# Reshaping a nanobody against an AlpA family phage regulatory protein

Target, an AlpA family protein from Pseudomonadota: MEESTYFPTGPKPAPIKPRSNPAGTLPETGYVRQSHLIPAILPFSGTTLWRKVKDGTFPAPVKLSPRVTAWPVDAIREYLADPESYGTTRAGTED

Starting nanobody: EVQLVESGGGVVQPGGSLRLSCAASGFTSSSAVDYWYRQAAGIERELIASIVGRDTTYYVDSVKGRFTISRDNSENTMYLQMNSLRAEDTGLYYCAKLVPDPSKPGEPPPVLIPVWGQGTLVTVSS

Predicted starting complex, target first:
């Protein structure tokens, strides 16, 4: 039973629906796939996401198996800590 | 206790403009990503715009070119400029912010938590 009208969650946040809760789809540990990241968490198109991976301005994914490509959640949080400077530190100087 | 407060909603004629604001209170950490969602009657809340960093933005097709998201990190406030409003833009507009957990400062990478506003009503009617 839930009480409506608390301040932090509001009266009716998207109740456990993944697309309506941006942080609810980013687990504390583990991995996330592209469909968990865009557009719900990050403001990228699929084309933009992969361009940034190639340019080094977004973390590269890993292959968890031959058919499963995902990002470590820690890498996503590292990006989100300072999105505008990501890649300049990791890639070094002008690349 | 973190709270987001939307303001700027109201009644406007088709073709009109509104500027929504979303101000945070309860803590002053800058957000990693800012979001605007809207909910029309009988429809689930949908993402309409988001921004990361200074100017990396996303808009759904139905608002692209008409709405502009922006933010002022020094005031922990974000905005949605809505131009050329149409009847189908009527609904409750919610802001959301993905922010570092204030209970874990200085732990890189920061743990992130969601914060939602209560919503501001926009009515576009002739």
């Amino acid at each position: 039973m839930e009480e409506s009208t608390y301040f932090p969650t509001g009266p009716k946040p998207a109740p456990i629906k993944p697309r309506s809760n941006p942080a609810g789809t980013l687990p504390e540990t583990g991995y996330v796939r592209q469909s968990h990241l865009i557009p719900a968490i990050l403001p990228f198109s699929g084309t933009t996401l992969w361009r940034k991976v190639k340019d080094g301005t977004f973390p590269a994914p890993v292959k968890l198996s031959p058919r499963v490509t995902a990002w470590p959640v820690d890498a996503i949080r590292e990006y989100l800590a300072d999105p505008e400077s990501y890649g300049t530190t990791r890639a070094g100087t002008e690349d | 206790e973190v709270q987001l407060v939307e303001s700027g909603g109201g009644v406007v004629q088709p073709g009109g403009s509104l500027r929504l604001s979303c101000a945070a209170s309860g803590f002053t950490s800058s957000s990693a990503v800012d979001y605007w969602y809207r909910q029309a009657a009988g429809i689930e809340r949908e993402l309409i715009a988001s921004i990361v960093g200074r100017d990396t933005t996303y808009y759904v097709d139905s608002v692209k070119g008409r709405f502009t998201i922006s933010r002022d990190n020094s005031e922990n406030t974000m905005y949605l400029q809505m131009n050329s409003l149409r009847a189908e833009d009527t609904g409750l507009y919610y802001c959301a912010k993905l922010v570092p957990d204030p209970s874990k400062p200085g732990e890189p990478p920061p743990v992130l938590i969601p914060v939602w506003g209560q919503g501001t009503l926009v009515t576009v009617s002739s």

The site centres on the target's Pro39–Phe44 loop and helical residues between Asp74 and Glu84. Every structure and outcome here is computed rather than measured. Numbering is sequential along each chain, with no antibody scheme, and residues belong to the binder unless marked as the target's.

## Design 1: Ala32Ile, Pro110Tyr

Q: Ala32 in CDR1 rests on target Leu80, and Pro110 in CDR3 on target Ala81. Are these substitutions likely to hurt the interaction?

A: Yes, predicted binding suffers badly. No reliable pose emerges, so new contacts are unknown, but larger side chains may crowd the helix.

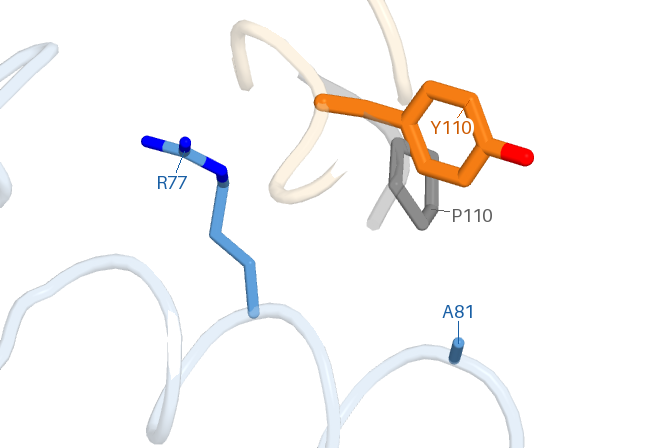
Pro110Tyr laid onto the earlier pose, with the old side chain gray, the new one orange, and target Arg77 and Ala81 blue. Throughout, dashed lines are the polar contacts of just the one model drawn; some don't hold up in repeat predictions, and the text doesn't count them.

## Design 2: Ala32Tyr, Gly53Arg, Leu98Trp

Q: Ala32 contacts target Leu80, Gly53 in CDR2 grazes target Pro83 and Glu84, and Leu98 in CDR3 meets target Ala23. Is this change positive, negative or null for affinity?

A: Strongly negative, by prediction. The nanobody cannot be placed confidently, perhaps because all three positions gain bulk.

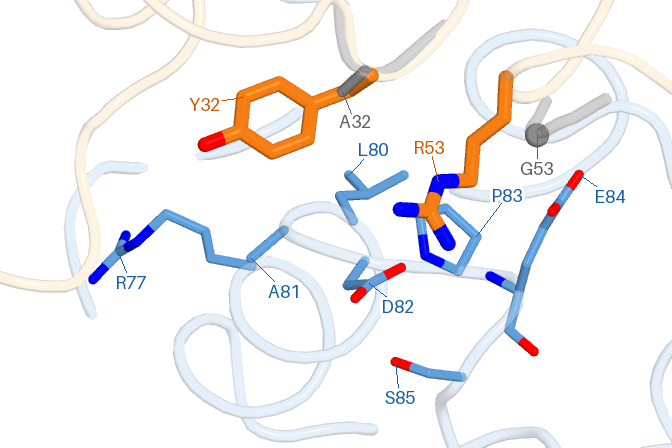
Gly53Arg and Ala32Tyr laid onto the earlier pose, near target Leu80, Pro83 and Glu84.

## Design 3: Val52Pro, Asp55Glu

Q: In CDR2, Val52 touches target Pro43 and Pro83, while Asp55 lies near the similarly charged target Glu84. Is binding lost?

A: Yes, modelled binding declines steeply, leaving no dependable pose. Proline may distort CDR2, and glutamate keeps the negative charge.

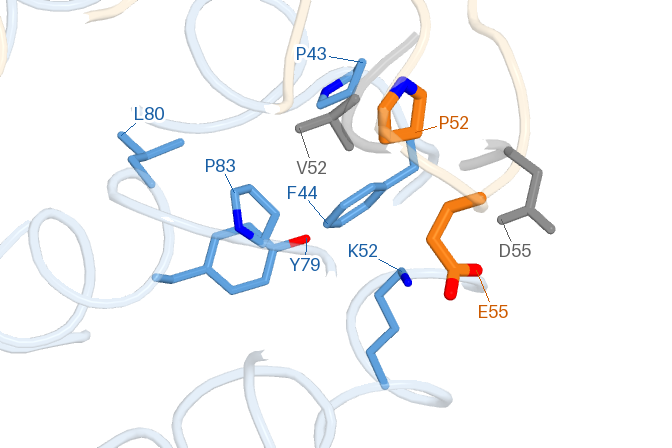
Val52Pro and Asp55Glu, with target Pro43, Phe44 and Pro83.

## Design 4: Ile51Asn, Thr57Trp

Q: Both original CDR2 residues only brush target Pro43. Does binding rise?

A: No, it is predicted to fall sharply. The pose is uncertain, and such faint starting contacts do not explain the loss.

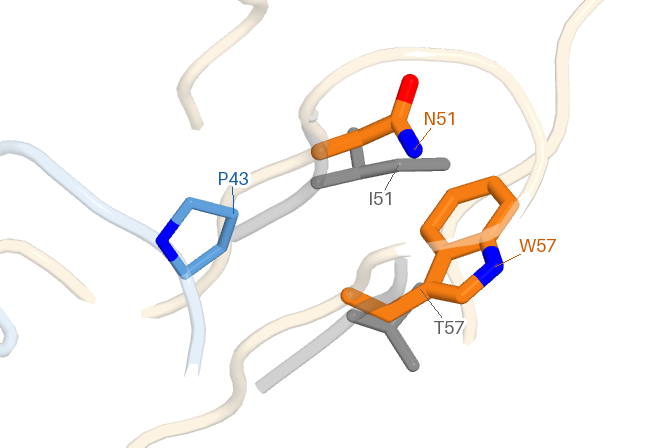
Thr57Trp and Ile51Asn, with target Pro43.

## Design 5: Ala32Pro, Glu107Leu, Pro114Ile

Q: Ala32 sits against target Leu80. In CDR3, Glu107 has no steady partner and Pro114 skims target Asn21 and Ala23. Is this variant tighter or looser than the running best?

A: Much looser, as modelled, with no trustworthy placement. Proline might strain CDR1, though any of the three could be responsible.

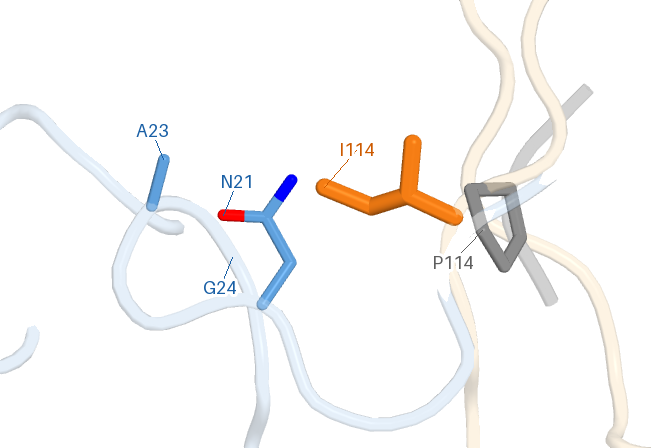
Pro114Ile, with target Asn21, Ala23 and Gly24.

## Design 6: Ser50Ala, Ile51Met

Q: Ser50 and Ile51 in CDR2 lightly touch target Pro43. Which way does affinity shift?

A: Far downward, by prediction. No clear pose is available to explain why. The starting nanobody remains the running best.

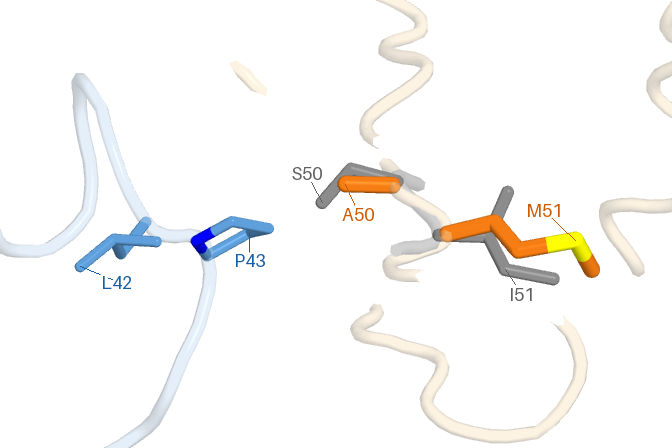
Ser50Ala and Ile51Met, with target Leu42 and Pro43.

## Design 7: Arg54Lys, Leu112Phe

Q: Arg54 in CDR2 makes a backbone hydrogen bond to target Glu84, and Leu112 in CDR3 contacts target Leu80. Is this pair likely to hurt the interaction?

A: No, it is predicted to help greatly and becomes the running best. Lys54 keeps the bond, while Phe112 spans target Arg77, Leu80 and Ala81. The pose shifts: Leu98 moves from target Ala23 to target Leu80, and framework Tyr37 and Trp116 leave target Pro22. The broad ring plausibly covers the helix better, but neither substitution is tested alone.

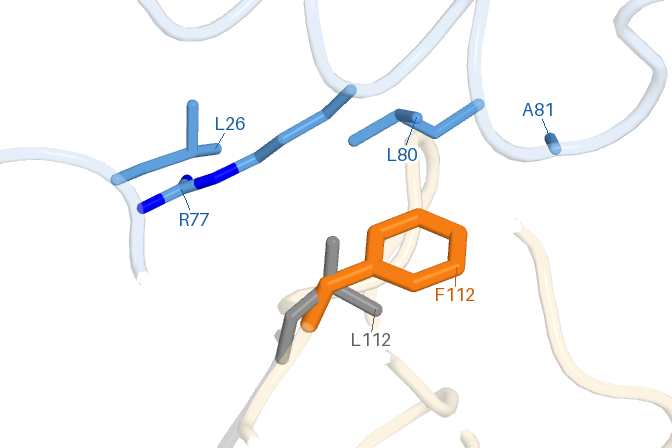
Leu112Phe, with target Arg77, Leu80 and Ala81.

## Design 8: Val33Phe, Leu98Phe

Q: Val33 in CDR1 grazes target Ile41, Leu42, Pro43 and Leu80, and Leu98 now leans on target Leu80. Is the effect on affinity positive, negative or null?

A: Heavily negative, as computed. No convincing pose forms, possibly because two rings cannot fit around the same target leucine.

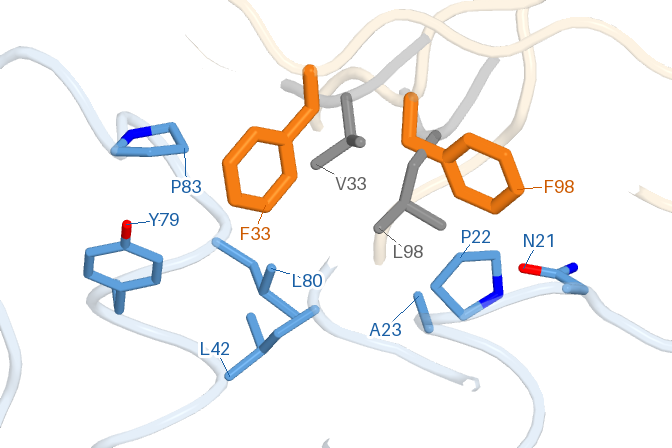
Val33Phe and Leu98Phe, with target Ala23, Leu42 and Leu80.

## Design 9: Ala32Phe, Tyr35Trp

Q: Ala32 touches target Leu80, while Tyr35 in CDR1 lies against target Ile41 and hydrogen-bonds to its backbone. Is binding lost?

A: Yes, predicted binding declines severely, and the pose is unresolved. Tryptophan lacks tyrosine's hydroxyl, and position 32 may have little room.

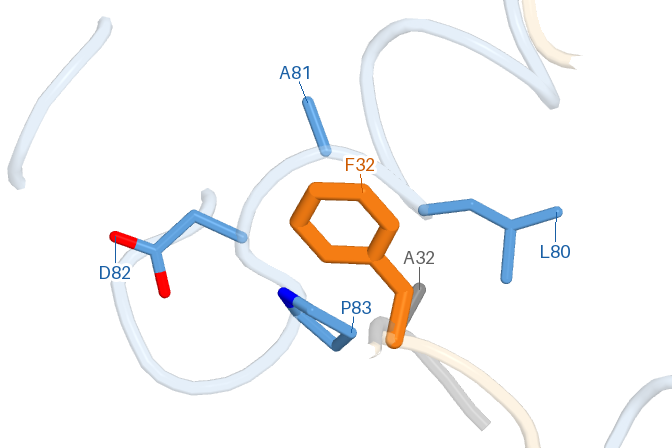
Ala32Phe, with target Leu80, Ala81 and Pro83.

## Design 10: Ser30Arg, Val52Ile, Pro108Lys

Q: Val52 contacts target Pro43 and Pro83, whereas Ser30 in CDR1 and Pro108 in CDR3 lack steady partners. Does binding rise?

A: Yes, it is predicted to rise, making this the running best. The pose shifts, and Ile52 keeps both contacts while reaching target Tyr79. Arg30 and Lys108 make no lasting contact. Isoleucine's extra carbon may fill a hydrophobic gap, although the gain belongs to the trio.

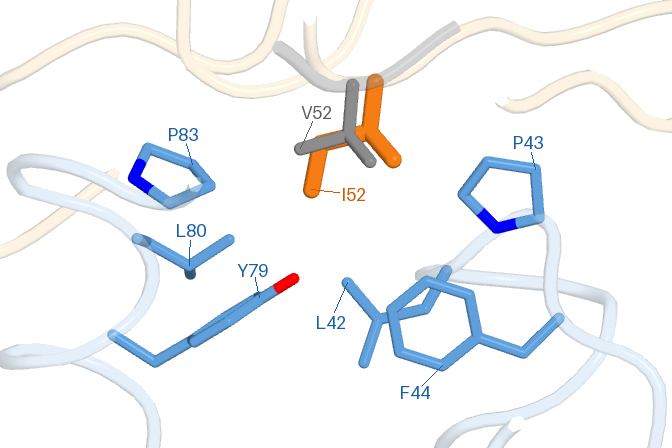
Val52Ile, with target Pro43, Tyr79 and Pro83.

## Design 11: Ser50Ile, Tyr58Leu

Q: Ser50 skims target Pro43, and Tyr58 in CDR2 covers target Pro39 and Pro43. Is this variant tighter or looser than the running best?

A: Far looser, by prediction. Ile50 presses on target Pro43, and Leu58 trades target Pro39 for target Phe44. Aromatic rings sit well against prolines, so losing tyrosine may outweigh the new packing.

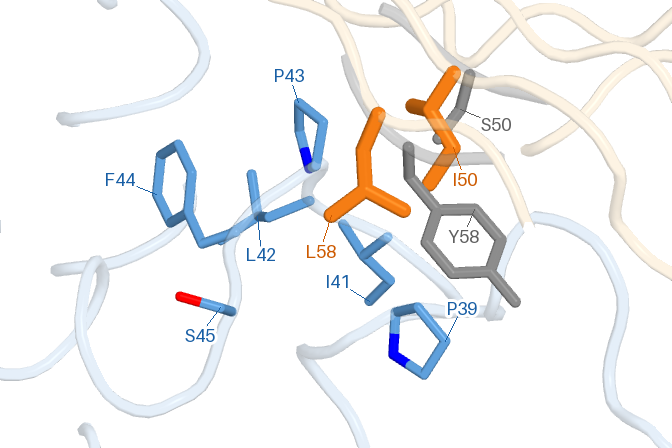
Tyr58Leu and Ser50Ile, with target Pro39, Pro43 and Phe44.

## Design 12: Val111Pro, Phe112Trp, Pro114Ala

Q: In CDR3, Val111 touches target Arg77, Phe112 covers target Arg77, Leu80 and Ala81, and Pro114 has no steady contact. Which way does affinity move?

A: Neither way: predicted affinity is about unchanged, and the running best stands. Pro111 and Trp112 keep those contacts, Trp112 adds a hydrogen bond to the backbone of target Arg77, and Ala114 stays unengaged. Tryptophan seems to serve much as phenylalanine does.

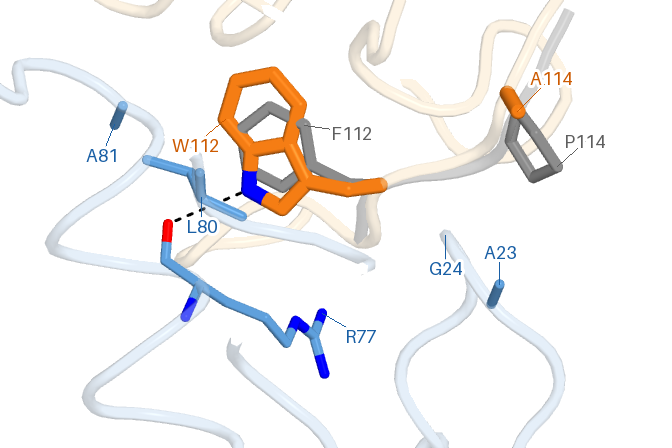
Phe112Trp and Pro114Ala, with target Ala23, Arg77, Leu80 and Ala81.

## Design 13: Lys104His, Pro109Gln, Phe112Tyr

Q: In CDR3, Lys104 forms a salt bridge with target Glu28. Pro109 rests on target Asp74, Arg77 and Glu78, with a backbone hydrogen bond to that arginine. Phe112 spans target Arg77, Leu80 and Ala81. Are these substitutions likely to hurt?

A: Yes, modelled binding weakens greatly. His104 loses the bridge, Gln109 keeps only glancing contacts, and Tyr112 misses target Ala81. Glu107 loses a salt bridge to target Arg77, and Pro110 lets go of target Arg77 and Ala81. Val111 reaches target Glu28, while Asp55 nears the like-charged target Glu84. CDR3 appears to loosen broadly, so tyrosine cannot be singled out.

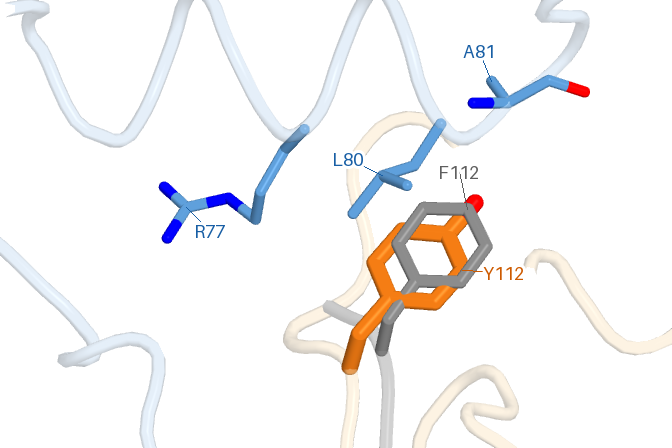
Phe112Tyr, with target Arg77, Leu80 and Ala81.

## Design 14: Ser50Met, Thr56Leu, Pro114Ile

Q: Ser50 brushes target Pro43, Thr56 in CDR2 meets target Phe44, and Pro114 is unengaged. Is this set positive, negative or null for affinity?

A: Strongly negative, as computed. Met50 contacts target Pro39, Leu42 and Pro43, Leu56 keeps target Phe44, and Ile114 reaches target Pro22. However, the pose shifts, Ile52 loses target Tyr79, and binder Glu75 approaches target Glu84. The added bulk may push the nanobody into a poorer fit, with charge repulsion.

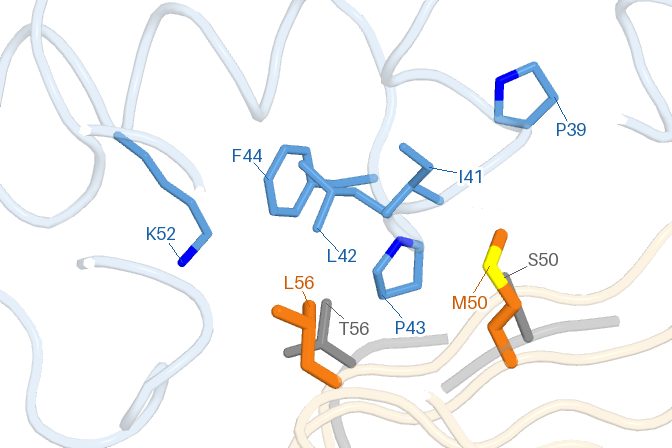
Ser50Met and Thr56Leu, with target Pro39, Leu42, Pro43 and Phe44.

## Design 15: Lys54Arg, Phe112Leu

Q: Lys54 has its backbone bond to target Glu84, and Phe112 covers target Arg77, Leu80 and Ala81. Is binding lost on restoring the original residues?

A: Yes, predicted binding drops steeply. Arg54 keeps the bond, but Leu112 holds only target Leu80. The pose shifts, Leu98 leaves that leucine, and Glu107 and Pro109 lose their bonds to target Arg77. This suggests the ring braces CDR3, although both positions again change together.

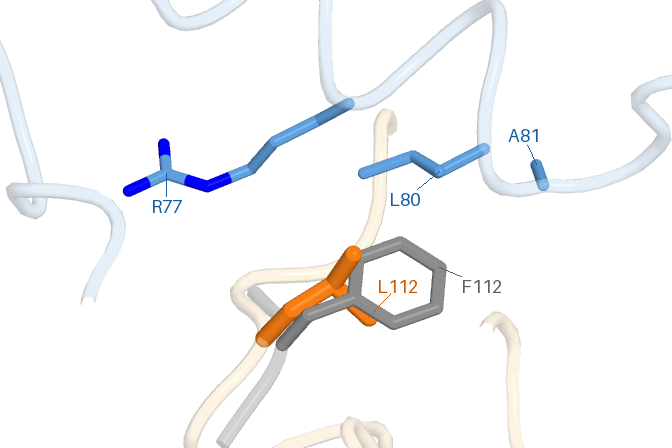
Phe112Leu, with target Arg77, Leu80 and Ala81.

## Design 16: Leu98Pro, Val111Trp

Q: Leu98 lies against target Leu80, and Val111 against target Arg77. Does binding rise?

A: No, it is expected to fall sharply. Pro98 merely grazes target Gly24, while Trp111 touches target Glu28 and Arg77. In the shifted pose, Ala32 slides from target Leu80 to target Pro83, and Glu107 loses its bridge to target Arg77. Reduced packing around target Leu80 is a plausible cause.

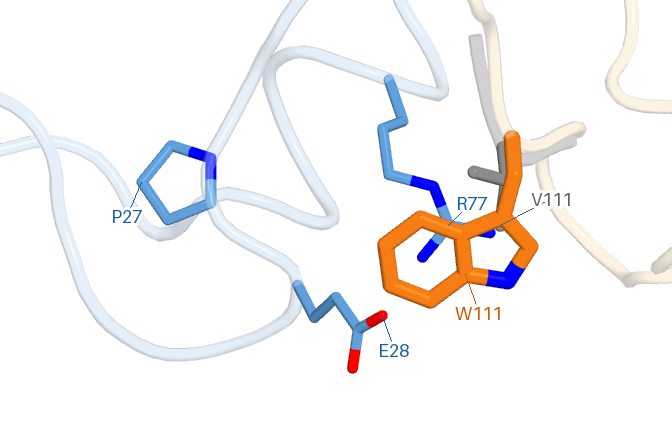
Val111Trp, with target Pro27, Glu28 and Arg77.

## The overall best

Design 10 is the best overall: EVQLVESGGGVVQPGGSLRLSCAASGFTSRSAVDYWYRQAAGIERELIASIIGKDTTYYVDSVKGRFTISRDNSENTMYLQMNSLRAEDTGLYYCAKLVPDPSKPGEKPPVFIPVWGQGTLVTVSS

It carries Ser30Arg, Val52Ile, Arg54Lys, Pro108Lys and Leu112Phe. It is predicted to bind far better than the start, with moderate confidence in the modelled interface.

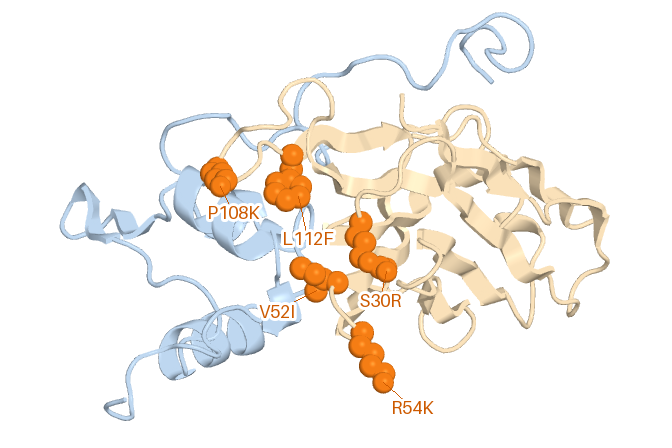
The whole final complex, with the target pale blue, the binder pale orange, and side chains that differ from the start as orange spheres.

## What this target wants

The predictions favor hydrophobic cover around target Leu80, supplied by a small Ala32, an aliphatic Leu98 and an aromatic ring at 112, where phenylalanine or apparently tryptophan serves. They favor a branched isoleucine at 52 among target Pro43, Tyr79 and Pro83. Along the target loop, they favor keeping Tyr35, Thr56 and Tyr58.

Polar contacts complete the modelled interface. Positive Lys104 pairs with target Glu28 and negative Glu107 with target Arg77. Backbone hydrogen bonds link Pro109 and Pro110 to that arginine, and Lys54 to target Glu84.

The predictions disfavor designs with added bulk at 32, 33 or 50, proline at 32, 52 or 98, aromatic rings at 98, or acidic residues brought near target Glu84. Because every design changes several residues, these cautions are inferences from combinations.